The target is a response regulatory domain-containing protein from Bacteroidales. Its site spans two helices and their adjoining loops, where charged side chains lie beside leucine, tyrosine and proline.

Target sequence: MEAAPNWSGKIILVVEDDKFTSFIIQNFLQKTQATIYSASNGEQAVELALKHQPDVILMDIKMPGISGIEATQRIREYMPNTIIIAQTAFVSETDKANAINAGCNEFITKPLSSEKVLGTIARYL

The binder is an antibody Fv, with heavy (HC) and light (LC) chains each numbered sequentially. Residues without a chain label belong to the target.

Starting sequences: VH: QVQLVQSGAEVKKPGSSVKVSCKASGYTFTNYYINWVRQAPGQGLEWMGRIYPEDDSTDYNGKFKGRVTITADKSTSTAYMELSSLRSEDTAVYYCARARRFSKKIEYWGQGTLVTVSS VL: DIVMTQTPLSLPVTPGEPASISCRSSKSVLYKKYINALYWYLQKPGQSPQLLIYQASKRYSGVPDRFSGSGSGTDFTLKISRVEAEDVGVYYCAQNLETPDTFGGGTKVEIK

Folding the sequences together gives this model.
């Protein structure tokens, strides 16, 4: 098994309203030594981001209530340097532009894999 | 480049009204607050209110409520502040300033507009 | 209204010396327990105000690192480690936690 990256001392916030998907993403990150926090909606994502000031946020864009786009906009106003990586089912240039305009650094298309998640985060950590 | 360009200086008589304009450029006008802040000669800064042009929602300093009206014209990317029933103590430089939607952090200021109220 | 009290009102400084400005709020300006809604502005002579510090301690883009902010809740400090001639002007603290937004009375920094 390839060695996991060492992100000891780093904080990652996972934002995903689906419990199964959230569990899978957290398992991808388990061996990295990063401190992982989890949010299940946009309001919780904002609260946990302000509380923990994560180095990286994996932000599900499509969520009930406050969308990941609005959550990103809110977080970015307080935290201009946090890395925000959008997760989305779609790769249209419009969706990519919307995420970037909201303040995302990058996005990952679903379905997620350990390679996609770790590889994308590694470019920023 | 974000710019806020305000209308020119005005001299007004007590009891009249003044309407100061603030033309915004270099950004999406509807995505940010425009605040109005004044500064009497030799004095500090005093917040008057703000508008969010997307939905025209406003917040006012209660000290001025009833005399201040803040509006926005999306088609011209211009905000306005109208102060009525002018008094000599309303002599001040009036600034518009752009703020973020959620944090309301003010990052950019107009050049200021001197309004002099004298008989 | 949240009252912002600055001291001193006037601060004459020899170039190269440190400067320290205090700002106290009548009520905590801590947003959501973690974010101080506290700002520092500089108004240079004949100019509009400019943002220096947000969230009590974060330097705005382009602000030299000789400026630092500290404090939380009700007591805040702006420090200039070595005052330069271009730092002359009036410094204001401000809060935007509660409407109306309010400013401190100002501290005039000048070369003596």
């Amino acid at each position: 098994m390839e060695a996991a990256p060492n992100w000891s001392g780093k904080i990652i916030l996972v934002v995903e309203d689906d419990k199964f998907t959230s569990f899978i993403i957290q398992n991808f990150l388990q061996k990295t030594q990063a401190t992982i926090y989890s949010a299940s909606n946009g309001e919780q994502a904002v609260e946990l981001a302000l509380k923990h000031q994560p180095d990286v946020i994996l932000m599900d864009i499509k969520m009930p209530g406050i969308s990941g786009i609005e959550a990103t906009q809110r977080i970015r106003e307080y935290m201009p340097n946090t890395i925000i990586i959008a997760q989305t089912a779609f790769v249209s240039e419009t969706d990519k532009a919307n995420a970037i305009n909201a303040g995302c650094n990058e996005f990952i298309t679903k379905p997620l894999s350990s390679e996609k998640v770790l590889g994308t985060i590694a470019r920023y950590l | 480049q974000v710019q806020l360009v305000q209308s020119g200086a005005e001299v007004k008589k007590p009891g009249s009204s003044v309407k100061v304009s603030c033309k915004a450029s270099g950004y999406t006008f509807t995505n940010y607050y425009i605040n109005w802040v004044r500064q009497a000669p030799g004095q500090g800064l005093e917040w008057m209110g703000r508008i969010y042009p997307e939905d025209d929602s406003t917040d006012y300093n209660g000290k001025f409520k009833g005399r201040v009206t803040i509006t926005a014209d999306k088609s011209t990317s211009t905000a306005y502040m109208e102060l009525s029933s002018l008094r000599s103590e309303d002599t001040a430089v009036y600034y518009c300033a752009r703020a973020r939607r959620f944090s309301k952090k003010i990052e950019y200021w107009g050049q200021g507009t001197l309004v002099t109220v004298s008989s | 209204d949240i009252v912002m009290t600055q001291t001193p009102l006037s601060l004459p400084v020899t170039p190269g010396e440190p400067a320290s400005i205090s700002c106290r709020s009548s009520k905590s300006v801590l947003y959501k327990k973690y974010i101080n809604a506290l700002y520092w502005y500089l108004q240079k002579p004949g100019q509009s105000p400019q943002l220096l510090i947000y969230q009590a301690s974060k330097r705005y883009s382009g602000v030299p690192d000789r400026f630092s902010g500290s404090g939380s809740g009700t007591d805040f400090t702006l420090k200039i480690s070595r005052v330069e001639a271009e730092d002359v002007g009036v410094y204001y603290c401000a809060q935007n936690l509660e409407t109306p937004d309010t400013f401190g009375g100002g501290t005039k920094v000048e070369i003596k």

Initially, HC CDR3 gathers around Glu77, while LC CDR1 and CDR2 together cover Leu50, Lys51 and Tyr78. Every structure and outcome here comes from computation rather than experiment. Each design is built on, and compared with, the best so far, called the template.

## Design 1

HC F102W replaces a ring lying against Gln73, Arg74 and Glu77, while LC K32L and LC Y54W replace residues that only graze Leu50 and Pro80, respectively. The design ranks better and becomes the template.

HC Trp102 gives up Gln73 but adds a backbone hydrogen bond to Tyr78. LC Leu32 rests on Leu50 and Lys51, and LC Trp54, a framework residue, covers Tyr78 and Pro80. Fuller nonpolar contact probably helps, though the credit cannot be divided.

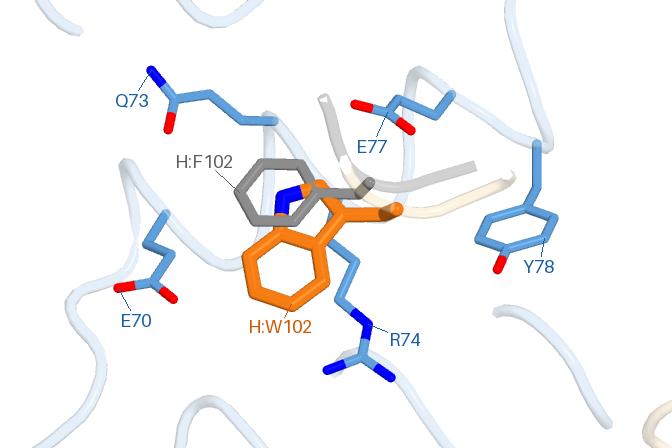
HC F102W near Gln73, Arg74, Glu77 and Tyr78, with the old side chain gray, the new one orange and target residues blue. The close-ups each come from a single predicted structure, whose polar contacts are dashed; some don't hold up in repeat predictions, and the text doesn't count them.

## Design 2

HC R100L, LC Y34F and LC I35T alter, in turn, contacts with Glu77, with Lys51 and Gln53, and with Leu50 and Tyr78. The ranking hardly moves, so the template stays.

HC Leu100 and LC Phe34 keep their partners, while LC Thr35 reaches only Tyr78. Neither the arginine's charge nor the tyrosine's hydroxyl seems essential in this template.

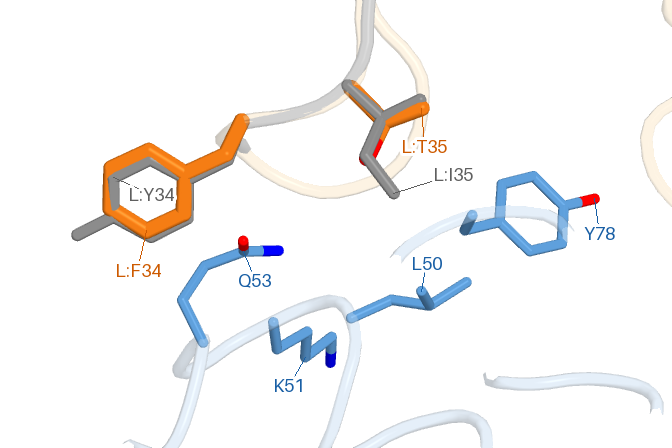
LC Y34F and LC I35T beside Leu50, Lys51, Gln53 and Tyr78.

## Design 3

LC K33E reverses a charge at the fringe of Lys51, and LC Y34S removes a ring resting on Lys51 and Gln53. This pair ranks better and is carried forward.

LC Ser34 still touches Lys51 and hydrogen-bonds to the Leu50 backbone, which a short side chain may approach more easily. LC Glu33 only brushes Lys51 but may relieve repulsion between like charges.

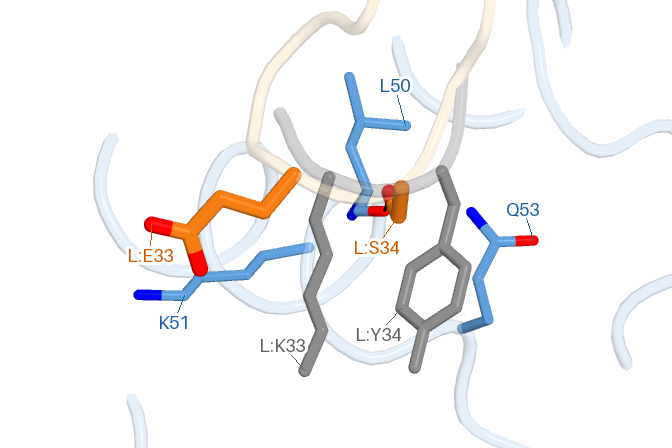
LC Y34S and LC K33E with Leu50, Lys51 and Gln53.

## Design 4

HC D56G, HC K105L and LC A37L all replace residues with no lasting target contact. The result ranks better, and all three enter the template.

LC Leu37 skims Tyr78, the other two remain out of contact, and HC Arg100 gains a hydrogen bond to the Glu77 backbone. The loops may settle differently, but direct contacts at the replaced positions do not explain the gain.

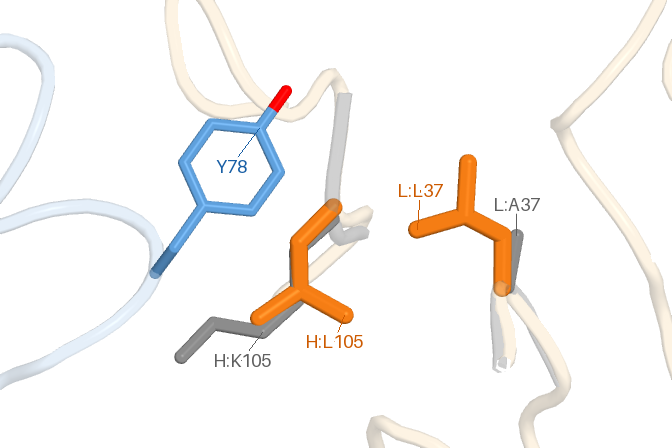
LC A37L and HC K105L, shown with Tyr78.

## Design 5

HC S103A, LC Y31N and LC W54F change three neighbors of Tyr78, the last also touching Pro80. Together they rank far worse.

HC Ala103 preserves its backbone bond to Glu77 and its Tyr78 contact, but LC Asn31 disengages and LC Phe54 holds only Pro80. LC Leu32 loses Leu50 and Lys51, and a salt bridge that the template now makes between LC Glu33 and Lys51 breaks. The light-chain losses are the likelier cause.

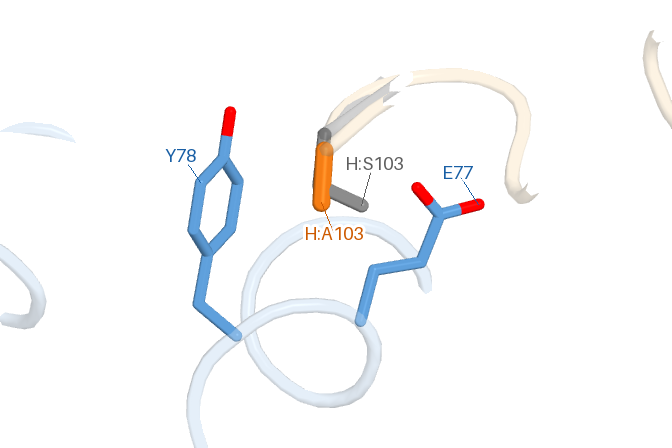
HC S103A beside Glu77 and Tyr78.

## Design 6

HC W102Y changes the ring on Arg74 and Glu77, LC Y31A removes one from Tyr78, and LC L32W enlarges a residue touching Glu47, Leu50 and Lys51. The design ranks about level with the template and is not adopted.

HC Tyr102 keeps the backbone bonds and reaches Gln73. LC Ala31 loses contact, but LC Trp32 extends to Tyr78 and hydrogen-bonds to Glu47, so one aromatic ring may be standing in for its neighbor.

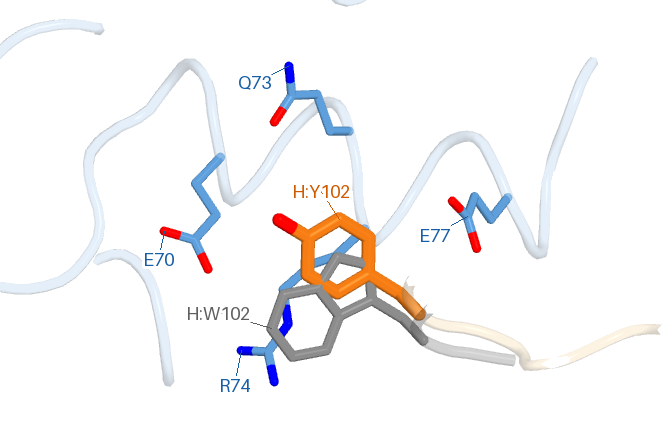
HC W102Y among Glu70, Gln73, Arg74 and Glu77.

## Design 7

HC R100K and HC S103G replace residues hydrogen-bonded to Glu77, while LC I35M replaces one spanning Leu50 and Tyr78. A far worse ranking follows.

HC Lys100 loses the bond to the Glu77 backbone, HC Gly103 loses the serine's contact with Tyr78, and LC Met35 keeps both partners. Beyond these losses, glycine may make the loop too flexible.

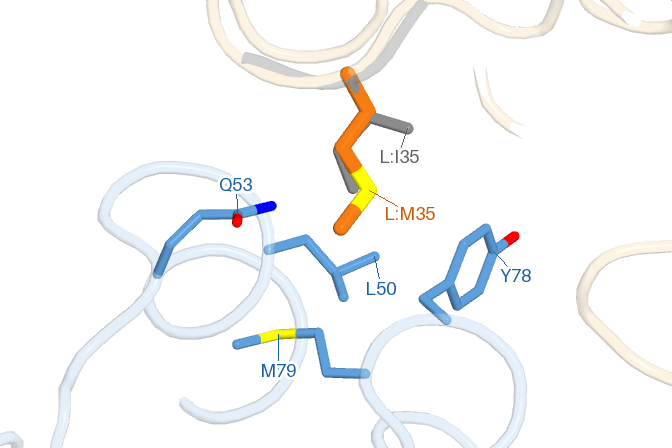
LC I35M with Leu50, Gln53, Tyr78 and Met79.

## Design 8

HC R101S alters a residue whose backbone bonds to Glu77, and LC E33D shortens the acid paired with Lys51. The combination ranks worse.

HC Ser101 keeps its backbone bond and adds another hydrogen bond to Glu77, but LC Asp33 scarcely reaches Lys51. The salt bridge appears to need glutamate's length, although removing the arginine may also carry a cost.

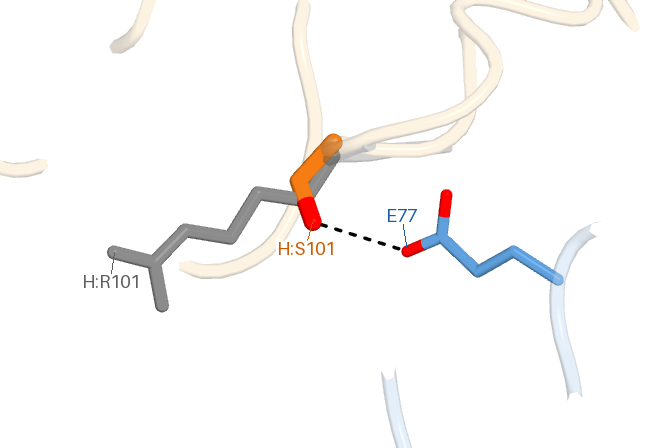
HC R101S next to Glu77.

## Design 9

HC R100Y, LC E33Q and LC Q55Y replace the polar partners of the Glu77 backbone, Lys51 and the Tyr78 backbone, respectively. This design ranks far worse.

No reliable pose emerges, so its contacts are unknown. Two bulky rings and a neutralized charge could plausibly disrupt all three pairings.

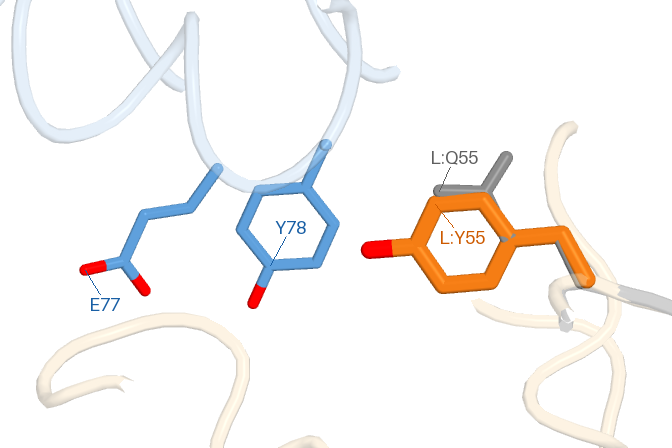
LC Q55Y near Glu77 and Tyr78, with the variant overlaid on the template's pose.

## Design 10

HC L105I changes a residue without stable target contact, and LC W54Y restores the original ring where tryptophan covers Tyr78 and Pro80. The ranking is worse than the template's.

HC Ile105 just brushes Glu77, while LC Tyr54 leaves Tyr78 and only grazes Pro80. A single ring is probably too small to bridge the two.

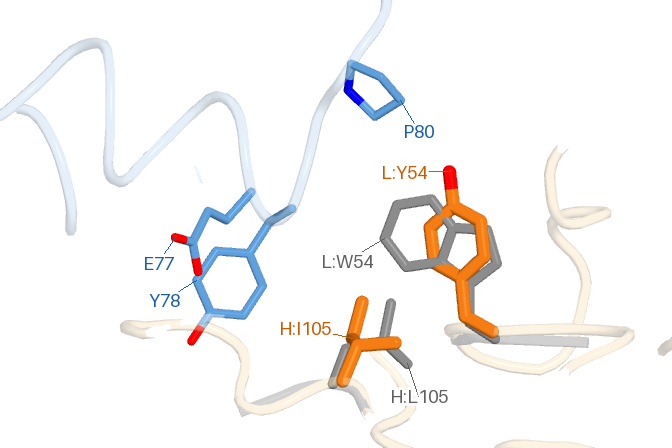
LC W54Y and HC L105I with Glu77, Tyr78 and Pro80.

## Design 11

HC T28N lies outside the contact area, HC R100K replaces a partner of Glu77, and LC S34Y replaces a serine now bonded to the backbones of both Leu50 and Lys51. These replacements rank worse.

HC Asn28 stays out of contact. HC Lys100 and LC Tyr34 forfeit their hydrogen bonds, the tyrosine lying against Gln53 instead, and LC Lys58 loses a bond to the Tyr78 backbone. Poorer recognition of the target's main chain is a likely reason.

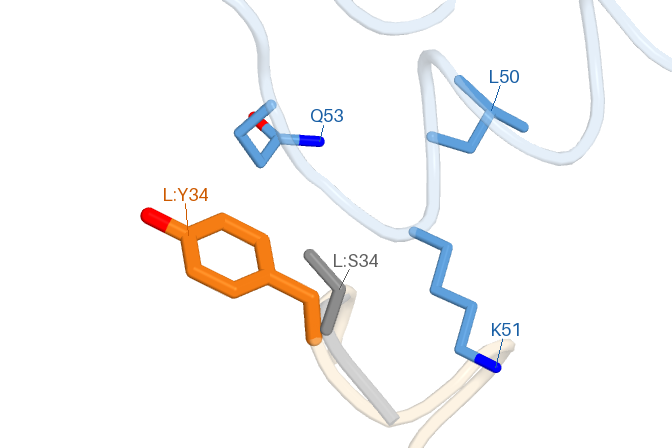
LC S34Y beside Leu50, Lys51 and Gln53.

## Design 12

HC R100K and LC S34Y again replace partners of the target's backbone, this time with LC W54Y over Tyr78 and Pro80. The set ranks far worse.

The same two positions lose their hydrogen bonds, LC Tyr54 makes only glancing contact, and LC Leu32 slips off Lys51. The polar and nonpolar losses seem to accumulate.

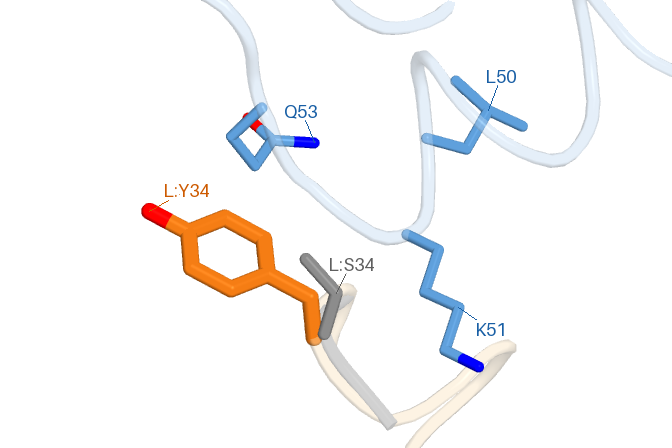
LC S34Y, shown with Leu50, Lys51 and Gln53.

## Design 13

LC E33G removes the acid facing Lys51, alongside LC S34Y at the backbone of Leu50 and Lys51 and LC W54Y at Tyr78 and Pro80. Against the template, it ranks far worse.

LC Gly33 loses contact, LC Tyr34 touches Lys51 without hydrogen bonding, and LC Tyr54 retains only Pro80. LC Leu32 also releases Lys51, suggesting a poorer fit on both light-chain patches.

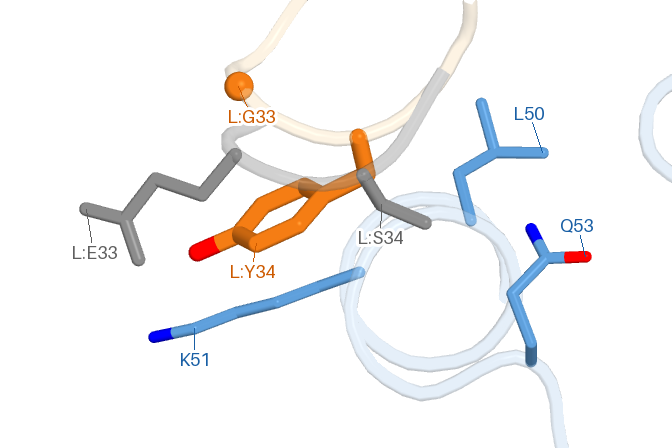
LC S34Y and LC E33G near Leu50, Lys51 and Gln53.

## Design 14

LC Y31W enlarges a ring on Tyr78, LC L37F enlarges a marginal neighbor of that residue, and LC W54T removes the ring over Tyr78 and Pro80. The outcome is a far worse ranking.

LC Trp31 shifts to Leu50 and LC Phe37 meets Tyr78, but LC Thr54 loses the target. Although LC Ser34 gains a bond to Gln53, the Lys51 salt bridge and the LC Lys58 hydrogen bond disappear. Added bulk nearby apparently fails to offset these losses.

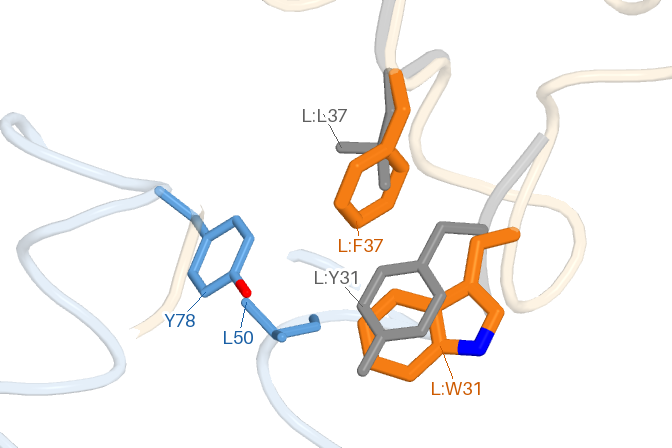
LC Y31W and LC L37F with Leu50 and Tyr78.

## Design 15

HC S103N enlarges a residue set against Glu77 and Tyr78, and LC I35P replaces the isoleucine on Leu50 and Tyr78. The pair ranks far worse.

The pose is too uncertain to assign contacts. Asparagine may crowd the heavy-chain loop, or proline may distort the light-chain one.

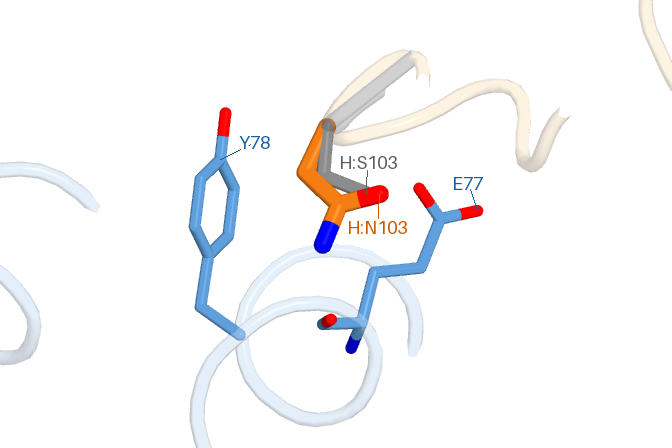
HC S103N near Glu77 and Tyr78, with the variant superimposed on the template's pose.

## What the site favors

Design 4 is the best overall, with a confidently predicted interface, and ranks far better than the start. It carries HC D56G, F102W and K105L, together with LC K32L, K33E, Y34S, A37L and Y54W.

Final sequences: VH: QVQLVQSGAEVKKPGSSVKVSCKASGYTFTNYYINWVRQAPGQGLEWMGRIYPEDGSTDYNGKFKGRVTITADKSTSTAYMELSSLRSEDTAVYYCARARRWSKLIEYWGQGTLVTVSS VL: DIVMTQTPLSLPVTPGEPASISCRSSKSVLYLESINLLYWYLQKPGQSPQLLIWQASKRYSGVPDRFSGSGSGTDFTLKISRVEAEDVGVYYCAQNLETPDTFGGGTKVEIK

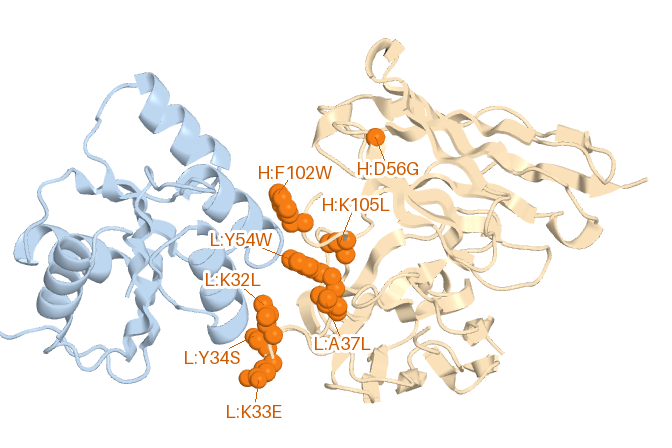
The final complex, with the target pale blue, the binder pale orange and side chains that differ from the start as orange spheres.

Because replacements always come in groups, preferences at single positions are inferences. The predictions favor a loop at HC 100–103 that holds Glu77 largely through backbone hydrogen bonds, with arginine at HC 100, an aromatic ring at HC 102 and a small serine at HC 103. They favor enclosing Tyr78 with tryptophan at LC 54, isoleucine at LC 35 and a ring from LC 31 or 32, while LC Gln55 and LC Lys58 bond to its backbone. Around Leu50 and Lys51, they favor a hydrophobic residue at LC 32, glutamate at LC 33 and serine at LC 34.

They disfavor combinations that shrink LC 54, shorten or neutralize LC 33, put bulky rings in place of the residues bonded to the target's backbone, or introduce glycine or proline at contacting loop positions.